The target was a 4'-phosphopantetheinyl transferase superfamily protein from Bacteroidota, a family whose members attach the phosphopantetheine arm of coenzyme A to carrier proteins. The binder was a minibinder of 70 residues.

Target sequence: MVYNGIRKPFLECQTYNISISHSHDLTSVLLSSKHKVGIDLEYMSHQIHRVAHKFINEKEYITSDAGLQRLHLYIHWCAKEALYKICDKQDINFKQNLTILPFEVASEGTITGYVDNRFGHDEFLLHYSTYDGYVIVWCKK

Starting binder sequence: ELTEEEAARELRELAEALARASGSAYIIARWDDPSGLVDVIVYDDDGTYLFQARADRETIVRIIRRFLSR

Co-folded model of the target and the binder:
């Protein structure tokens, strides 16, 4: 019942964990009653290579394949945005506190990310995909 | 004439309706298209594709309600 066809107010005390992302003309919504969630959706319109040094650390692998490098960087960026959101944006510097483990780039896949900050160490399984010039990365915990 | 904020709000309401049935919702949508036709893709909580549709917003709502009634 997406919108109640009778349009009555929803008064039930249900709390959902929610993550929303908008880029260009797409919006993503990820919602869970049980799990914390994070999602990021990015239209690949920028020269992300020019800012990679601000968010990629020495533990991360970026392919030297010129045809895949841009996508690889966008997946890292979107993954770090999703981690930032699932961690409620607390005590996170993308380069210092977030690490995406090496993976081979494809149009979709599952990757592992770590958060290391004053709250400790936490690991996340993230799912990435591509659609119509967008990268989408989401996670739940 | 739907703003980004209004579109996000409507999609959140859509997601909440789906989540009442299953505990989760995962939607990607072009919900604010000036043509009045919107695109939605709906996934389950593991990221598995469920369906997609392109129609006016009222029709999309109706499709999702029918999906939930099963």

The starting design sat against the target mainly through its first helix and first strand. The backbone of strand 1 paired with a target strand, Gly23, Ala25, Ile27 and Ala29 of the binder bonding to target Ser33, Leu31, Val29 and Thr27. On helix 1, binder Leu11 lay against target Thr27, Ala15 against target Val29 and Leu31, and Glu16 against target Tyr16. Charge pairing came from binder Arg30 with target Asp25 and Asp132, and from binder Asp46 with target Lys140. All structures were modelled, and every effect reported here rests on how a structure prediction model scored the interface; nothing was measured. Each variant was compared with the incumbent, the best design up to that point.

### Arg12Ala

With Arg12Ala in place, the binder was predicted to bind the target plausibly better, and the variant became the incumbent. Position 12 lies on helix 1, where the arginine had rested against target Ile18. The alanine made only light contact with target Ile18, Ile20, Val29 and Leu31. These neighbours are all hydrophobic, so a small nonpolar side chain probably suited them better than a long charged one.

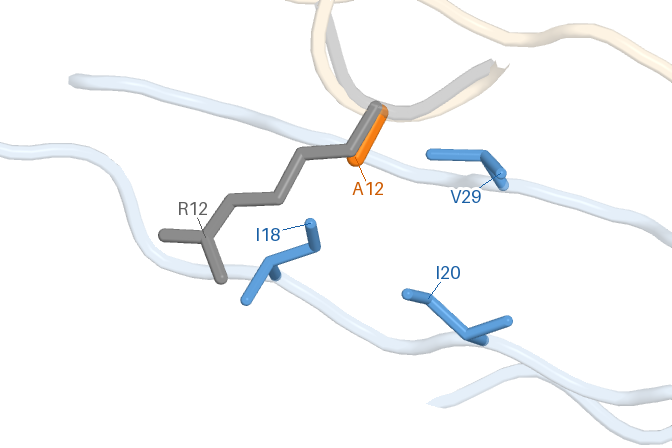
Close-up of Arg12Ala with target Ile18, Ile20 and Val29; the old side chain is gray, the new one orange and the target's residues blue. Only one of the repeated predictions is pictured each time, with dashes for its possible hydrogen bonds; the discussion ignores those that don't recur across predictions.

### Asp46Glu with Tyr49Pro

With Asp46Glu and Tyr49Pro installed together, the binder was predicted to prove an equivalent one, and the incumbent stayed. Both positions are in loops. Asp46 had formed a salt bridge with target Lys140, whereas Glu46 only brushed target Trp138. Position 49 had no lasting contact with the target before or after. Elsewhere, binder Ile28 gained contact with target Ser28, which may have helped to offset the lost salt bridge.

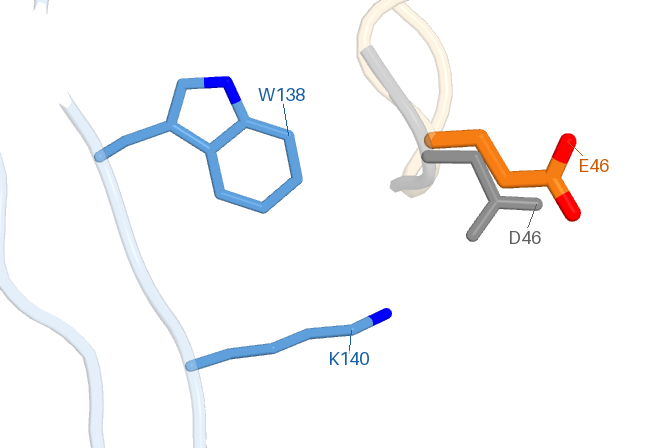
Close-up of Asp46Glu with target Trp138 and Lys140.

### Arg20Glu with Tyr26Val

When Arg20Glu and Tyr26Val were applied together, binding was predicted to go up, and both replacements were carried forward in a new incumbent. Arg20, on helix 1, had lain against target Phe10; Glu20 touched target Tyr16 only lightly. Tyr26, on strand 1, had covered target Leu30, Ile39 and Trp138, and the smaller valine kept Leu30 and Trp138. On strand 2, binder Asp39 gained a hydrogen bond to target Tyr131, and binder Tyr43 gained both a hydrogen bond to target Ser129 and packing against it. Valine's compact, nonpolar side chain plausibly suited its hydrophobic neighbours, but the two replacements were never separated, so neither can be credited alone.

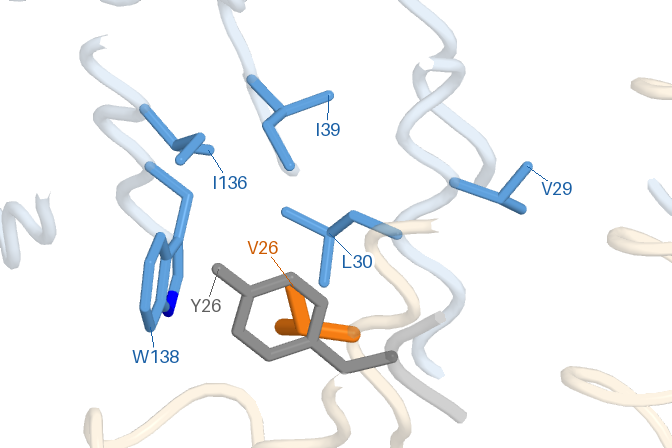
Close-up of Tyr26Val with target Val29, Leu30, Ile39, Ile136 and Trp138.

### Ser24Asp

With Ser24Asp in place, the binder was predicted to bind the target plausibly far worse, and the incumbent was retained. Ser24 opens strand 1 and had lain against target Ser32. Asp24 kept that contact and added a hydrogen bond to the same residue. The neighbouring backbone bonds, however, from binder Gly23 to target Ser33 and from binder Ala25 to target Leu31, disappeared. The likeliest reading is that one new polar contact did not repay the lost strand pairing.

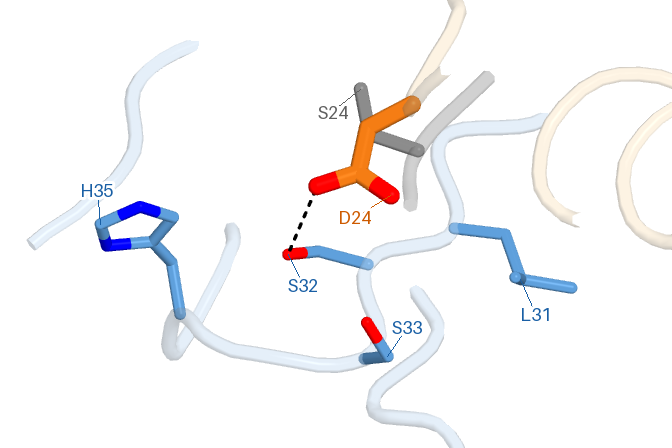
Close-up of Ser24Asp with target Leu31, Ser32, Ser33 and His35.

### Glu16Lys with Asp44Met

With Glu16Lys and Asp44Met installed, the binder was predicted to prove equivalent to the incumbent, which was kept. Glu16, on helix 1, had lain against target Pro9 and Tyr16; Lys16 kept only Tyr16. In the loop after strand 2, the backbone of Asp44 had bonded to target Trp138, a bond that passed to the backbone of Asp45, while Met44 touched Trp138 lightly. The salt bridge from binder Asp46 to target Lys140 was lost. Lysine's long side chain could presumably still cover the tyrosine, despite its reversed charge.

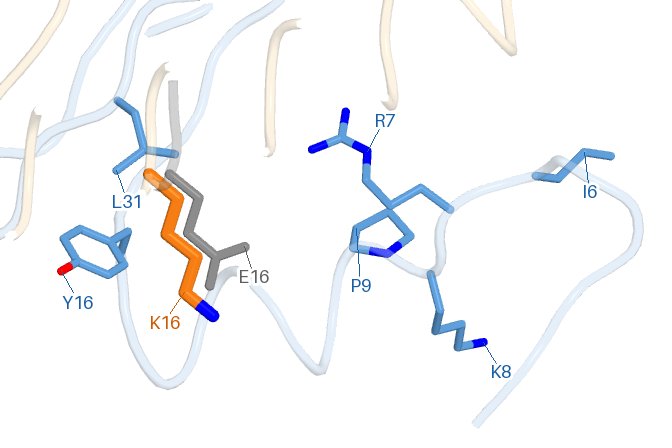
Close-up of Glu16Lys with target Ile6, Arg7, Lys8, Pro9, Tyr16 and Leu31.

### Gly23Pro

When Gly23Pro was applied, binding was predicted to go down sharply, and the variant was not adopted. Position 23 lies in the loop leading into strand 1. Its backbone bonds to target Ser33 remained in the model, and binder Leu11 and Ser24 even gained contacts, with target Val29 and Ser32 respectively. The hydrogen bond from binder Asp39 to target Tyr131 was lost. These contacts do not account for so large a fall; proline's rigidity, where glycine had been flexible, may have strained the loop.

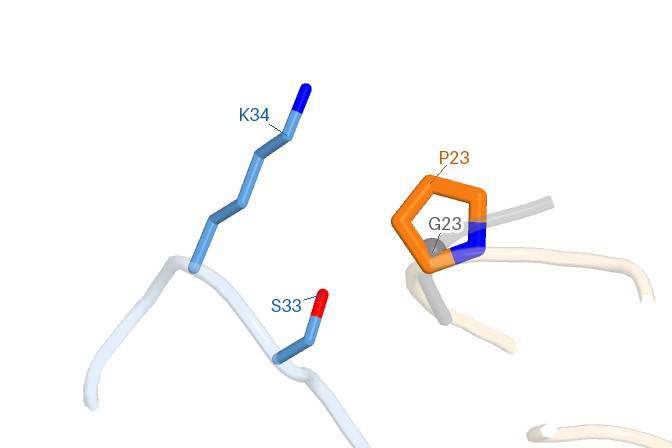
Close-up of Gly23Pro with target Ser33 and Lys34.

### Glu16Pro

With Glu16Pro in place, the binder was predicted to bind the target plausibly much worse, and the incumbent stood. Glu16 had lain against target Pro9 and Tyr16, and Pro16 held no lasting contact with the target. On strand 2, binder Asp39 lost its hydrogen bond to target Tyr131, and binder Tyr43 no longer packed against target Ser129. Proline is poorly tolerated within helices, so a disturbed helix 1 is a reasonable explanation.

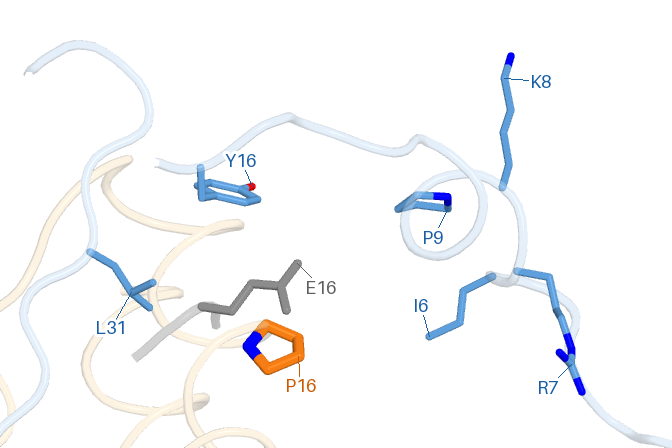
Close-up of Glu16Pro with target Ile6, Arg7, Lys8, Pro9, Tyr16 and Leu31.

### Asp46Glu

With Asp46Glu installed alone, the binder was predicted to prove an equivalent one, so the incumbent did not change. Asp46 had bonded to target His127 through its backbone and formed a salt bridge with target Lys140. Glu46 did both as well. The two side chains carry the same negative charge, which probably explains why the exchange made so little difference.

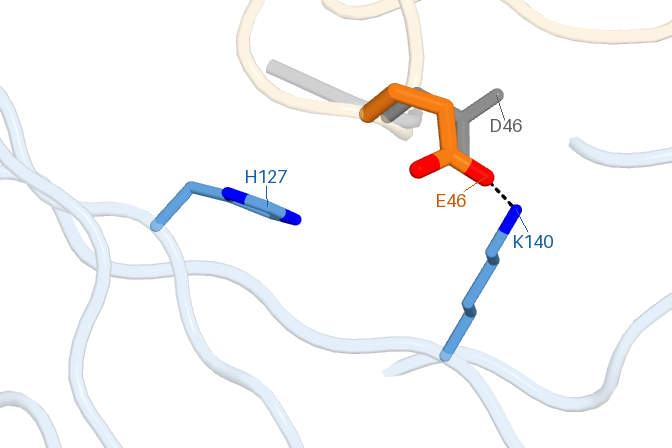
Close-up of Asp46Glu with target His127 and Lys140.

### Glu4Val with Glu16Pro

When Glu4Val and Glu16Pro were applied together, binding was predicted to go down by a large margin, and neither was kept. Glu4, near the start of helix 1, had both bonded to target His22 and lain against it; Val4 kept only the packing. Pro16 lay against target Tyr16 and Leu31, having lost Pro9. Since Glu16Pro alone had brought a similarly large predicted loss, the helix-breaking tendency of proline may again be responsible, and the effect of Glu4Val cannot be judged.

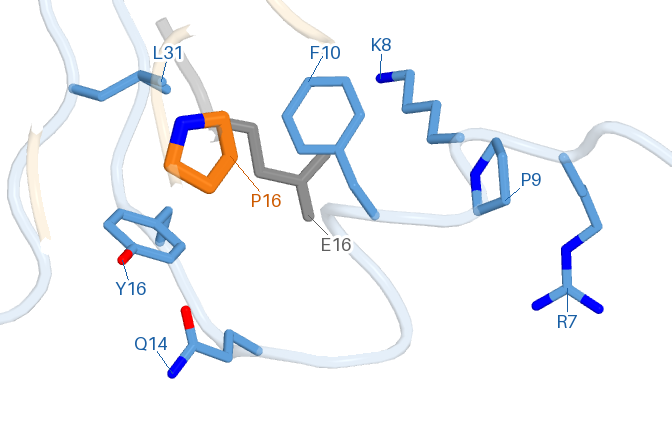
Close-up of Glu16Pro with target Arg7, Lys8, Pro9, Phe10, Gln14, Tyr16 and Leu31.

### Glu13Asn

With Glu13Asn in place, the binder was predicted to bind the target plausibly the same, and the incumbent was retained. Position 13 is on helix 1, but neither side chain held a lasting contact with the target. The one recorded loss was the packing of binder Tyr43 against target Ser129. A position with so little contact would be expected to tolerate a change between polar residues.

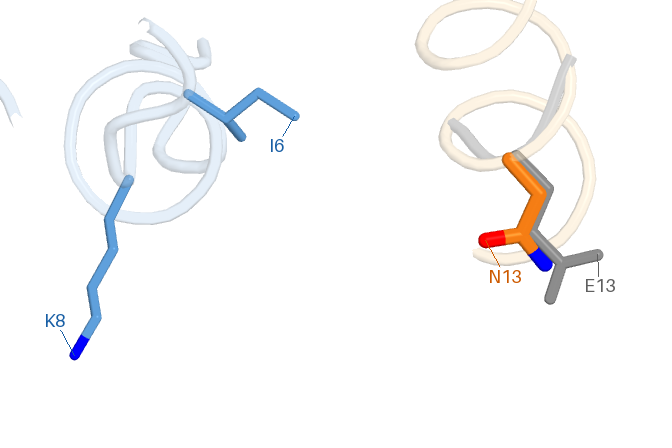
Close-up of Glu13Asn with target Ile6 and Lys8.

### Asp33Glu with Ile63Arg

With Asp33Glu and Ile63Arg installed, the binder was predicted to prove far inferior, and the incumbent stayed. Neither position, one in a loop and the other on helix 2, touched the target before or after. Binder Leu11 gained target Ser28 and Val29, while binder Asp39 and Tyr43 lost their contacts with target Tyr131 and Ser129. The contacts do not explain the size of the drop. Exchanging a hydrophobic isoleucine for a charged arginine may have disturbed the binder's own fold, but the pair was not separated.

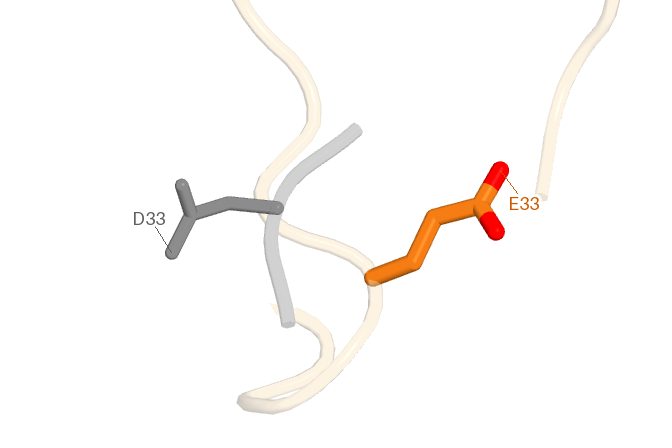
Close-up of Asp33Glu, with no target residue close enough to be drawn.

### Leu11His with Glu16Phe

When Leu11His and Glu16Phe were applied together, binding was predicted to go down steeply, and the incumbent was kept. Leu11 had lain against target Thr27, and His11 held nothing there. Phe16 covered target Tyr16 and Leu31 but gave up Pro9. The strand 2 contacts of binder Asp39 and Tyr43 with target Tyr131 and Ser129 were lost as well. Replacing a hydrophobic side chain with a more polar one at position 11 may have contributed, though the share of each replacement is unknown.

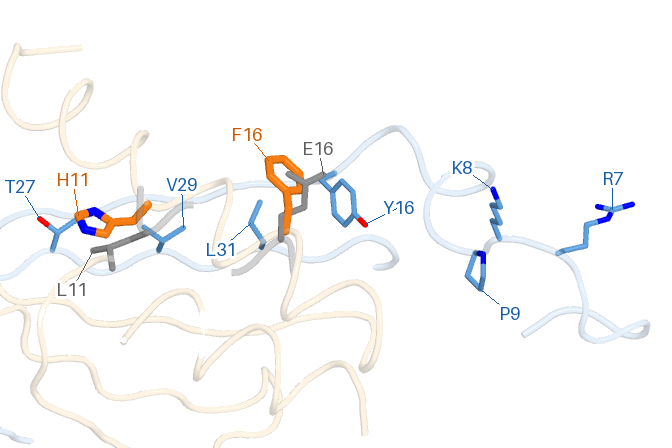
Close-up of Leu11His and Glu16Phe with target Arg7, Lys8, Pro9, Tyr16, Thr27, Val29 and Leu31.

### Ala7Leu with Leu11Gln

With Ala7Leu and Leu11Gln in place, the binder was predicted to bind the target plausibly much worse, and the variant was set aside. Ala7 had made no lasting contact, whereas Leu7 reached target His22. Gln11 exchanged target Thr27 for Ile20, a poor match if polarity mattered there. Binder Asp39 and Tyr43 again lost target Tyr131 and Ser129. The two helix 1 replacements cannot be told apart.

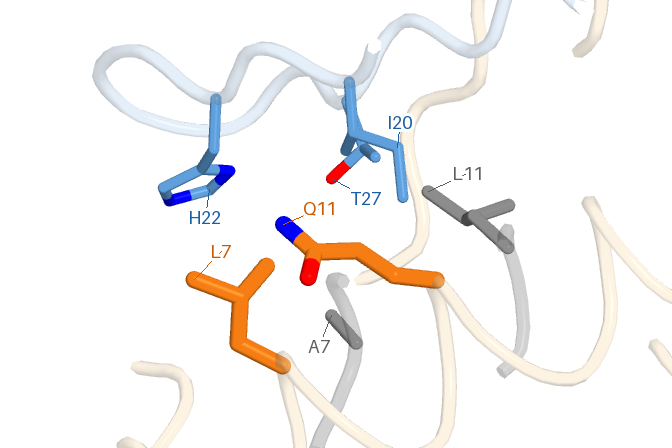
Close-up of Ala7Leu and Leu11Gln with target Ile20, His22 and Thr27, the old binder laid onto the new pose.

### Glu16His with Ala25Asp

With Glu16His and Ala25Asp installed, the binder was predicted to prove far inferior, and the incumbent was unchanged. Glu16 had lain against target Pro9 and Tyr16, and the backbone of Ala25 had paired with target Leu31. The modelled pose of the variant was too uncertain for its contacts to be read, so they offer no explanation and no way to divide the effect.

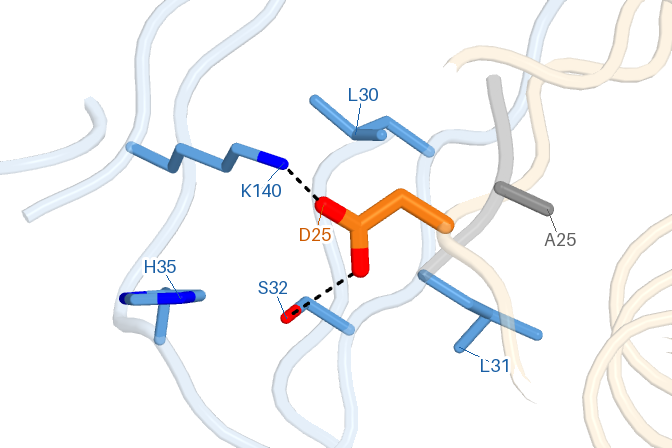
Close-up of Ala25Asp with target Leu30, Leu31, Ser32, His35 and Lys140.

### Ile28Met

When Ile28Met was applied, binding was predicted to go down, and the incumbent held. Ile28, on strand 1, had lain against target Ile136. Met28 kept that contact and added target Leu26 and Tyr131, so the contacts alone do not explain the decline. Methionine is the more flexible side chain, and holding it in place may have cost more than the added contact returned.

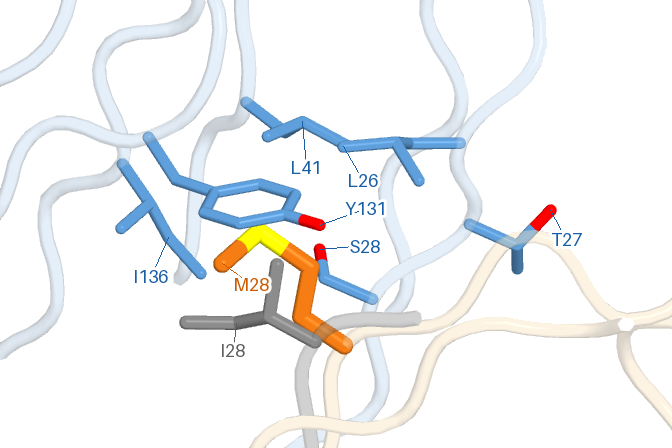
Close-up of Ile28Met with target Leu26, Thr27, Ser28, Leu41, Tyr131 and Ile136.

### Ile41Thr with Asp45Glu

With Ile41Thr and Asp45Glu in place, the binder was predicted to bind the target plausibly the same, and the incumbent remained. Ile41, on strand 2, had lain against target Tyr131; Thr41 did not, and binder Asp39 lost its hydrogen bond to that tyrosine. In the loop, Asp45 had formed a salt bridge with target Lys140. Glu45 still packed there, without the salt bridge, and gained hydrogen bonds to target Ser32 and His35. Gains at the longer acid may have balanced the losses on strand 2.

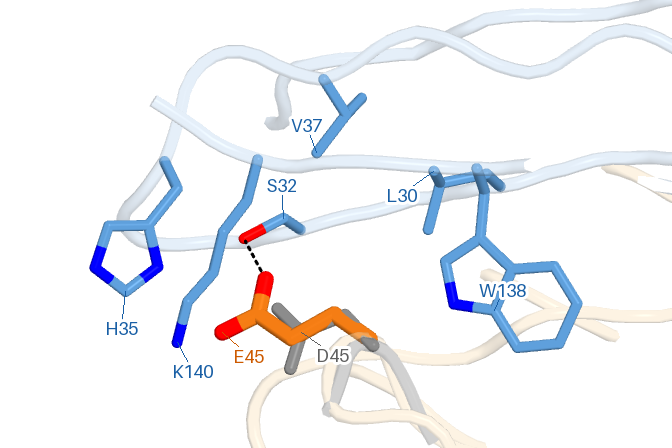
Close-up of Asp45Glu with target Leu30, Ser32, His35, Val37, Trp138 and Lys140.

### The final design

The best design overall was the starting binder with Arg12Ala, Arg20Glu and Tyr26Val, and it was predicted to bind far better than the start.

Final binder sequence: ELTEEEAARELAELAEALAEASGSAVIIARWDDPSGLVDVIVYDDDGTYLFQARADRETIVRIIRRFLSR

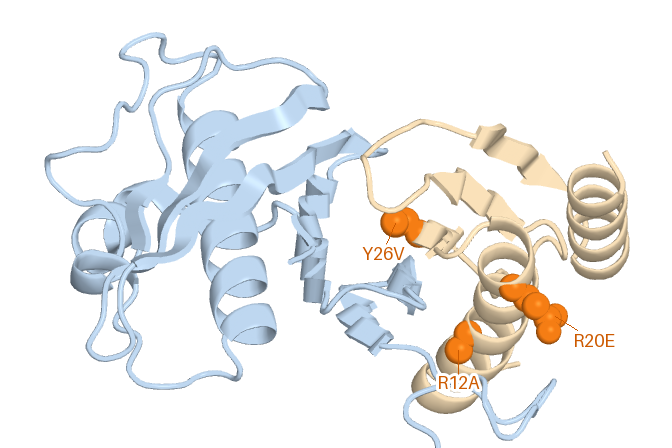
The whole final complex, with the target pale blue, the binder pale orange and the side chains that differ from the start shown as orange spheres.

### What this target favoured

The predictions favoured a binder whose first strand pairs cleanly with the target strand from Thr27 to Ser33. Gly23 and Ser24 were best left alone, since proline at the first and aspartate at the second each brought a large predicted loss. Position 26 appeared to accept a compact hydrophobic residue, although valine was tested only alongside Arg20Glu, and position 28 favoured isoleucine over methionine.

On helix 1, position 12 favoured a small nonpolar side chain. Leucine was the safer choice at position 11, as both polar replacements there accompanied large losses, though never alone. Position 16 tolerated lysine in a paired variant but not proline, which is best avoided there.

Around target Lys140, acidic residues at binder positions 45 and 46 suited the positive charge, with aspartate and glutamate interchangeable at 46 when tested alone. Binder Arg30, facing target Asp25 and Asp132, was never varied; its charge pairing is a reason to keep it, not a tested requirement. Finally, contact with the target was not the only concern: the paired change at positions 33 and 63, neither touching the target, still coincided with a large predicted loss.